# Side-chain substitutions in an antibody Fv directed at CutA

The target was CutA, a bacterial divalent-cation tolerance protein.

Target sequence: MNPPAPSQVLIALSTAPDEAAATAIARAMVEARVAACVNIVPQLRSIYRWRGRVEEAGEWLLLIKTAADRRTDLQRVLDELHPYEVPELVFIDVVDGLPAYLRWVLDETREGTPGTAA

Starting Fv: VH: EVQLVQSGAEVKKPGESLKISCKGSGYAFASFFTGWVRQMPGKGLEWMGDILPGNSKITYSEKFKVQVTISADKSISTAYLQWSSLKASDTAMYYCARNKYIARDSEHYFMDYWGQGTLVTVSS VL: DIVMTQTPLSLSVTPGQPASISCRSSQSLLHSDGNTYLHWYLQKPGQSPQLLIYKVSNRFSGVPDRFSGSGSGTDFTLKISRVEAEDVGVYYCSQTVQTPPTFGQGTKVEIK

The site comprised a loop and helix running from Pro17 to Ala24, a helix end and loop from Asp79 to Glu85, and a patch formed by Tyr48, Trp50, Arg51 and Glu59. Target residues carry no prefix, whereas heavy- and light-chain residues are marked H: and L: and numbered sequentially along each chain. Each design was made from the running best and compared with it. All structures and outcomes came from computation, and none was measured experimentally.

## The heavy-chain loops

Design 1 combined H:Gly54Lys/H:Ala103Asp. The glycine, in CDR-H2, had no steady contact with the target, and the alanine, in CDR-H3, rested against Tyr84. Computed binding went up, and both substitutions were carried forward. H:Lys54 formed a salt bridge with Asp18 and H:Asp103 lay against Trp50, while H:Arg104 gained packing with Tyr84 and H:Tyr113 with Glu80. The new charge pair was a plausible contributor, but neither substitution was tested alone.

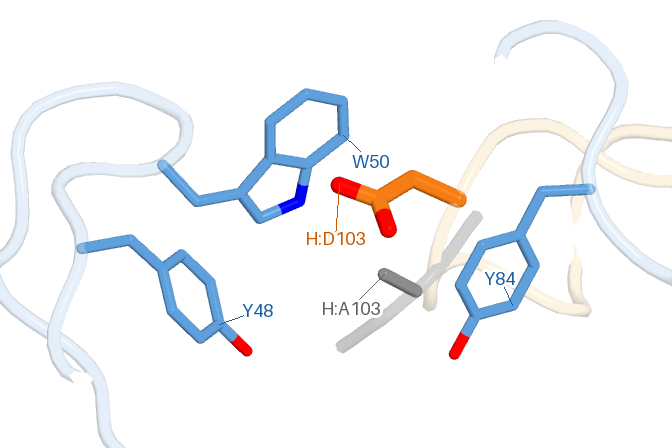
H:Ala103Asp is shown near Tyr48, Trp50 and Tyr84, with the old side chain in gray, the new one in orange and target residues in blue. Only one of the repeated predictions is pictured each time, with dashes for its possible hydrogen bonds; a bond that most other predictions lack is treated as absent in the text.

Design 2, H:Phe32Tyr, added a hydroxyl to a CDR-H1 ring that lay against His82 and Pro83. Computed binding went down, so phenylalanine stayed. The tyrosine kept that packing and hydrogen-bonded to the backbone of Leu81 and His82. Elsewhere, H:Lys100 gained contact with Pro83 and H:Tyr113 lost its packing against Glu80. The added bonds may not have repaid the cost of removing water from the hydroxyl and shifting its neighbors.

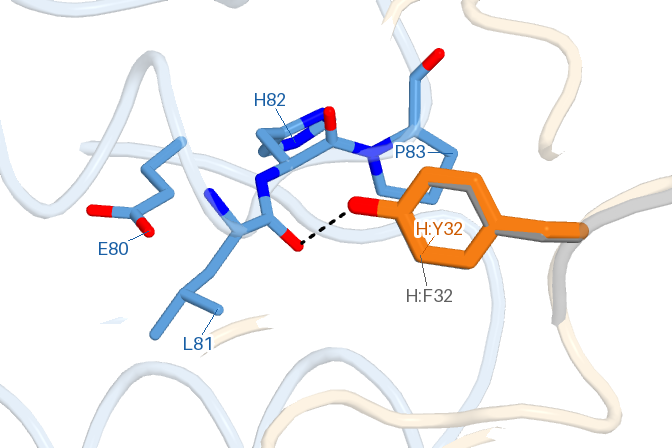
H:Phe32Tyr is shown with Glu80, Leu81, His82 and Pro83.

In design 3, H:Ala30Ser altered a CDR-H1 residue that had no lasting target contact. Computed binding rose, and the serine joined the running best. It only grazed Ala20, but the adjacent H:Ser31 gained a hydrogen bond to the backbone of Ala21. The benefit may therefore have been indirect, arising from a small adjustment of the loop against the helix.

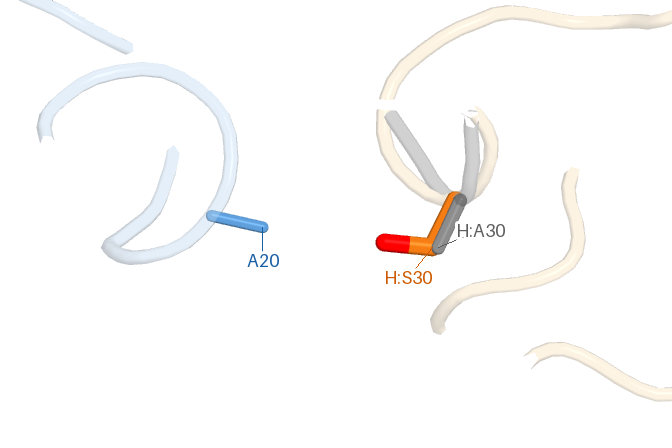
H:Ala30Ser is shown beside Ala20.

Design 4 introduced H:Tyr101Gln in CDR-H3, where the tyrosine's main chain was hydrogen-bonded to the backbone of Pro83 and Glu85. Computed binding went up, and the substitution was kept. Glutamine preserved the backbone pairing and also packed against Tyr84. A slimmer, more flexible side chain probably fitted beside this target ring more easily than another aromatic did.

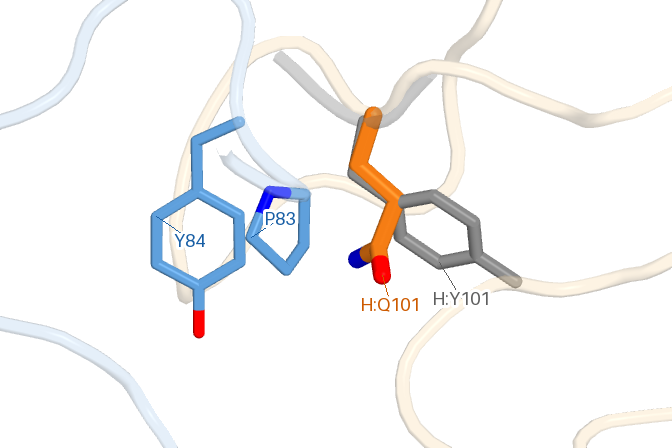
H:Tyr101Gln is shown with Pro83 and Tyr84.

## CDR-L1 and CDR-H3

Design 5, L:Asp33Tyr, replaced a CDR-L1 aspartate that lay against Arg51 and formed a salt bridge with it. Computed binding fell sharply, and the aspartate was retained. The complex could not be modelled reliably, so no new contacts could be assigned. Removal of the negative charge facing Arg51 was a likely cause, although the bulk of the ring may also have mattered.

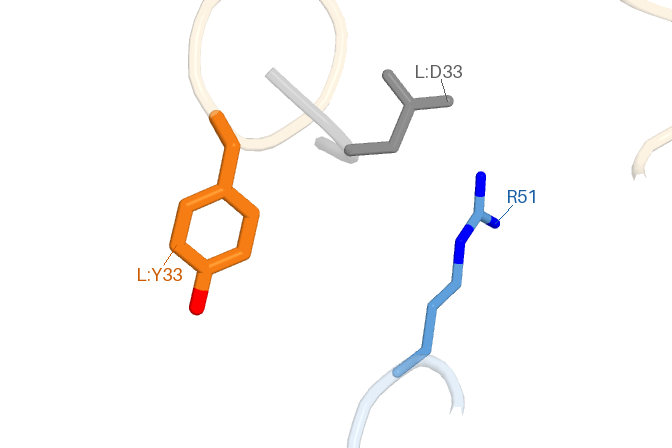
L:Asp33Tyr is shown near Arg51, with the variant superimposed on the earlier design's pose.

Design 6 paired H:Arg98Ser/H:Asp105Ile in CDR-H3. The arginine had donated a hydrogen bond to the backbone of Glu80, whereas the aspartate had no steady partner on the target. Computed binding went down steeply, and neither substitution was kept. No dependable binding geometry emerged. Serine was probably too short to reach Glu80, but that loss could not be separated from the effect of placing a hydrophobic residue at H:105.

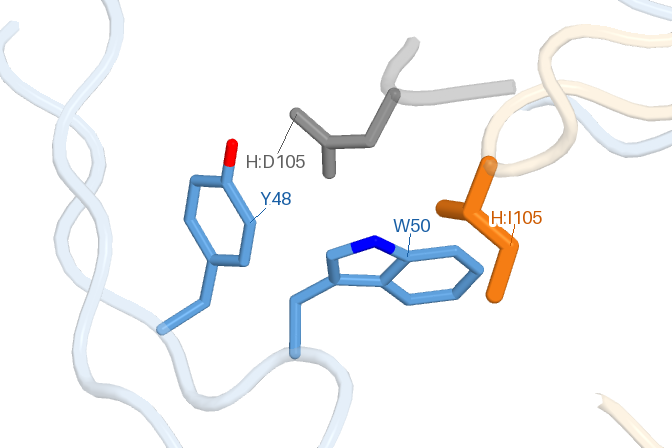
H:Asp105Ile is shown near Tyr48 and Trp50, with the variant superimposed on the earlier design's pose.

In design 7, H:Ser106Gly removed a CDR-H3 side chain that made no persistent contact with CutA. Computed binding went up, and this design became the running best. The glycine made no steady contact either, and H:Arg104 lost its hydrogen bond and packing with Tyr48. The contacts thus did not explain the gain, though glycine may have allowed the loop a less strained conformation.

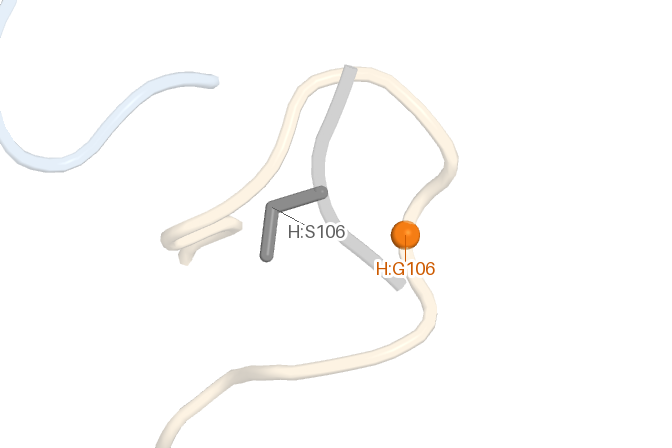
H:Ser106Gly is shown with the earlier binder superimposed on the new pose and no target residue near enough to draw.

## Contacts around Glu80, Glu85 and Asp18

Design 8 carried H:Arg98Tyr/L:Tyr54Lys, changing the arginine bonded to the Glu80 backbone and a framework tyrosine that rested against Glu85. Computed binding dropped sharply, and the running best stood. H:Tyr98 still hydrogen-bonded to the Glu80 backbone, and L:Lys54 kept the packing with Glu85 while adding a salt bridge. H:Ile102 gained backbone bonds with Glu85 and Val86, but H:Lys100 exchanged its packing against Tyr84 and Glu85 for contact with Pro83. This rearrangement of CDR-H3 may have outweighed the new bonds, although neither substitution could be blamed alone.

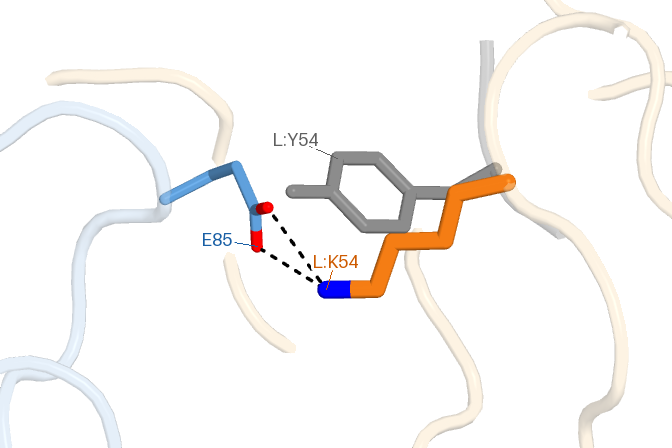
L:Tyr54Lys is shown beside Glu85.

Design 9, H:Ser31Asn, enlarged the CDR-H1 residue that hydrogen-bonded to Asp18. There was a large fall in computed binding, and serine was retained. Asparagine also bonded to Asp18, but H:Ala28 lost contact with Ala20 and H:Phe32 with Leu81. The longer side chain appeared to preserve its own bond at the expense of the surrounding loop's fit.

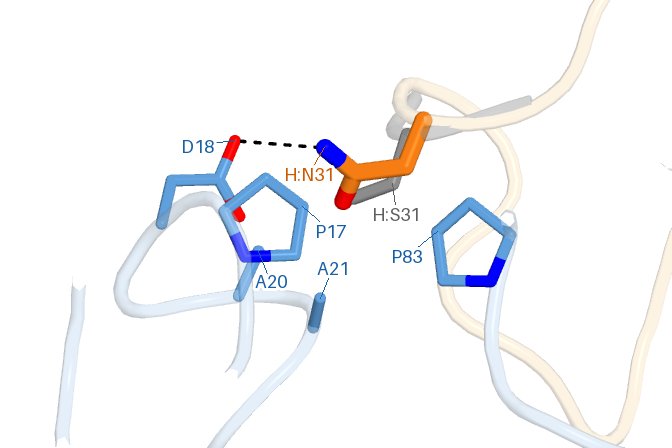
H:Ser31Asn is shown with Pro17, Asp18, Ala20, Ala21 and Pro83.

Design 10 replaced the same partner of Asp18 with a branched hydrocarbon, through H:Ser31Ile. Computed binding went far down, and the design was set aside. Isoleucine packed against Pro17, Ala21 and Pro83 but offered no hydrogen bond to Asp18. Together with the asparagine result, this suggested that the position suited a side chain that was both small and able to donate a hydrogen bond.

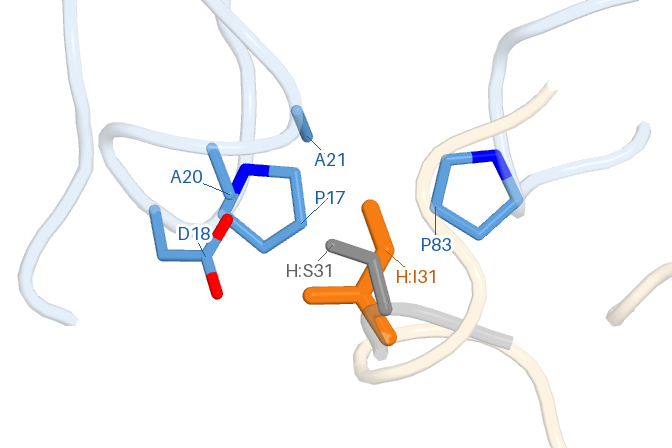
H:Ser31Ile is shown among Pro17, Asp18, Ala20, Ala21 and Pro83.

In design 11, L:Lys55Arg exchanged a CDR-L2 lysine that both packed and formed a salt bridge with Glu85. Computed binding was essentially unchanged, so lysine remained. Arginine kept the salt bridge without the packing, which suggested that the positive charge mattered more than the shape of the group carrying it.

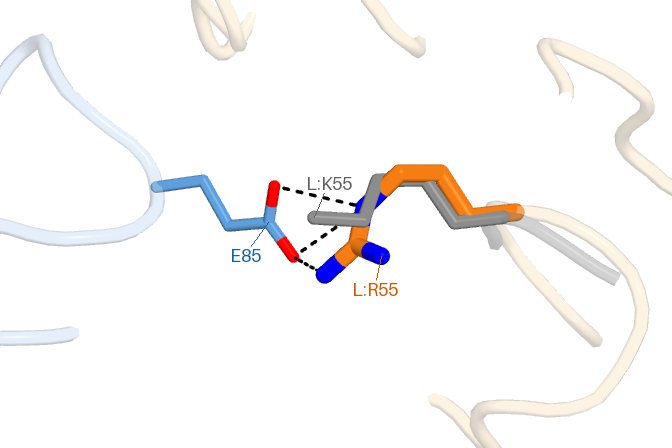
L:Lys55Arg is shown beside Glu85.

Design 12, H:Gln101Leu, replaced the glutamine that touched Tyr84 and paired through its main chain with Pro83 and Glu85. Computed binding held about level, and glutamine stayed. Leucine reproduced all of these contacts. The earlier gain over tyrosine therefore probably reflected size or flexibility, with little owed to the glutamine amide.

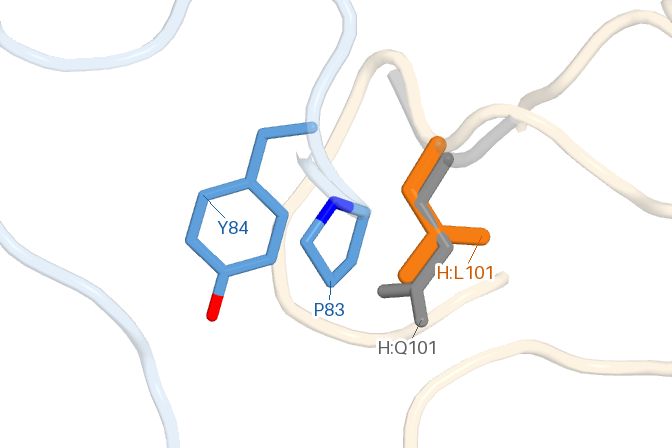
H:Gln101Leu is shown with Pro83 and Tyr84.

Design 13 combined H:Ser31Ala/L:Tyr54Glu, altering the serine bonded to Asp18 and the tyrosine lying against Glu85. Computed binding went down by a wide margin, and neither substitution was carried forward. H:Ala31 lacked the hydrogen bond and only brushed Asp18, Ala21 and Pro83. L:Glu54 placed a negative charge near Glu85, which also lost its packing with L:Lys55. Both the missing bond and the repulsion were plausible causes, in unknown proportion.

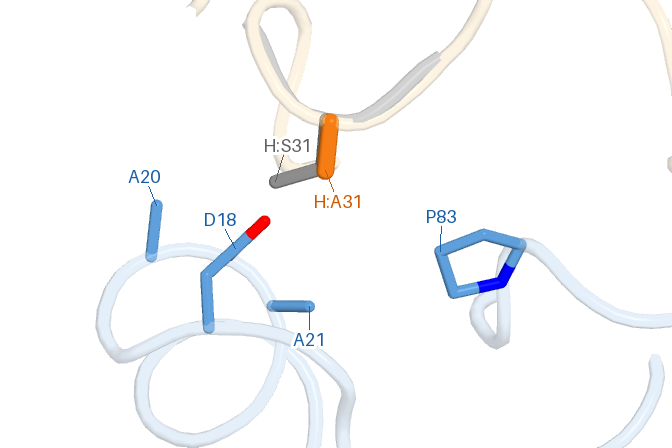
H:Ser31Ala is shown with Asp18, Ala20, Ala21 and Pro83.

## The Ala20 helix and the Arg51 loop

Design 14 introduced H:Ala28Tyr in CDR-H1, where the alanine sat against Ala20 and Ala21. Computed binding fell steeply, and alanine was kept. Tyrosine touched the same residues, so the contacts alone did not account for the drop. A methyl group may have permitted a close approach to the helix that a large ring hindered.

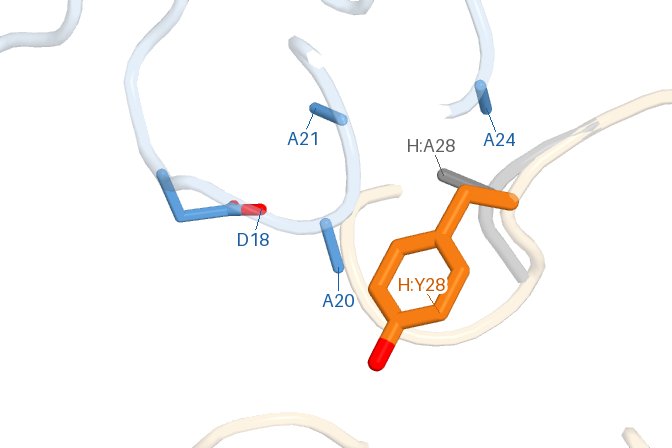
H:Ala28Tyr is shown with Asp18, Ala20, Ala21 and Ala24.

Design 15, L:His31Tyr, changed a CDR-L1 histidine that leaned on Arg51. Computed binding stayed much the same, and histidine remained. Tyrosine packed against Arg51 as well, consistent with either flat ring providing an adequate surface for the arginine.

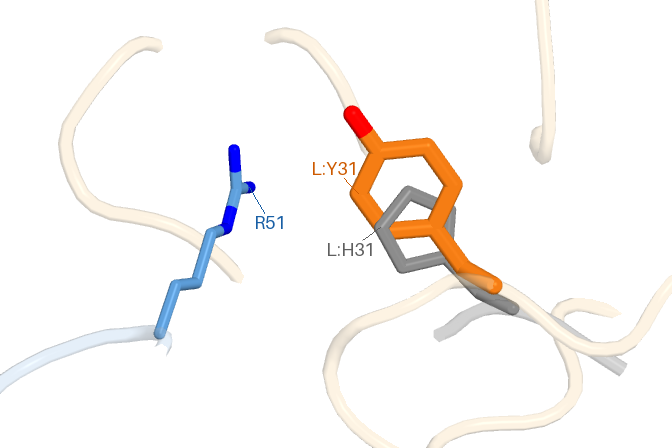
L:His31Tyr is shown beside Arg51.

## The interface as a whole

The best design overall was design 7, which carried H:Ala30Ser/H:Gly54Lys/H:Tyr101Gln/H:Ala103Asp/H:Ser106Gly and an unchanged light chain. Its computed binding was far above that of the starting Fv, and its interface was predicted with confidence.

Final Fv: VH: EVQLVQSGAEVKKPGESLKISCKGSGYAFSSFFTGWVRQMPGKGLEWMGDILPKNSKITYSEKFKVQVTISADKSISTAYLQWSSLKASDTAMYYCARNKQIDRDGEHYFMDYWGQGTLVTVSS VL: DIVMTQTPLSLSVTPGQPASISCRSSQSLLHSDGNTYLHWYLQKPGQSPQLLIYKVSNRFSGVPDRFSGSGSGTDFTLKISRVEAEDVGVYYCSQTVQTPPTFGQGTKVEIK

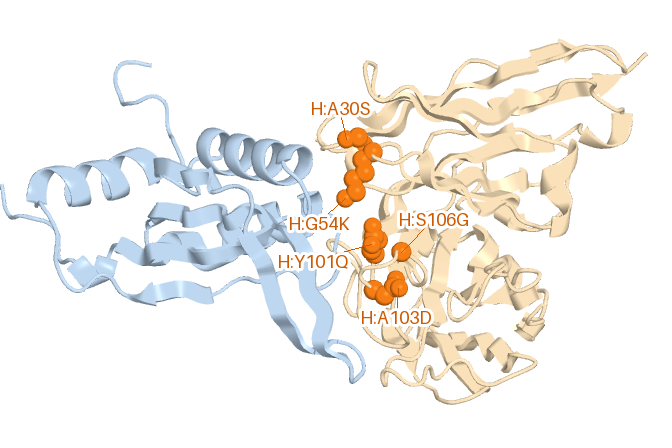
The whole final complex is shown with CutA in pale blue, the Fv in pale orange and the side chains that differ from the start as orange spheres.

The predictions favored a binder that held the Asp79 to Glu85 segment through its backbone, using the long basic side chains of H:Arg98 and H:Lys100 and the main chain of H:101, where glutamine or leucine served about equally. H:Phe32 covered Leu81 to Pro83, H:Tyr113 bonded to Glu80, and H:Ile102, H:Phe110 and L:Tyr54 surrounded Glu85. Complementary charges ringed this core: H:Lys54 faced Asp18, H:Arg104 faced Glu59, lysine or arginine at L:55 faced Glu85, and L:Asp33 faced Arg51, supported by L:Tyr37 and a ring at L:31. Small residues were preferred at several loop positions, namely alanine at H:28, serine at H:30 and H:31, and glycine at H:106.

The predictions disfavored added bulk at H:28 or H:31 and tyrosine at H:32, H:101 or L:33. They also argued against replacing H:Arg98 or placing a charge at L:54, although that evidence came only from paired substitutions. An extra hydrogen bond or salt bridge was not enough to raise computed binding in designs that lost packing around Glu80 or Glu85.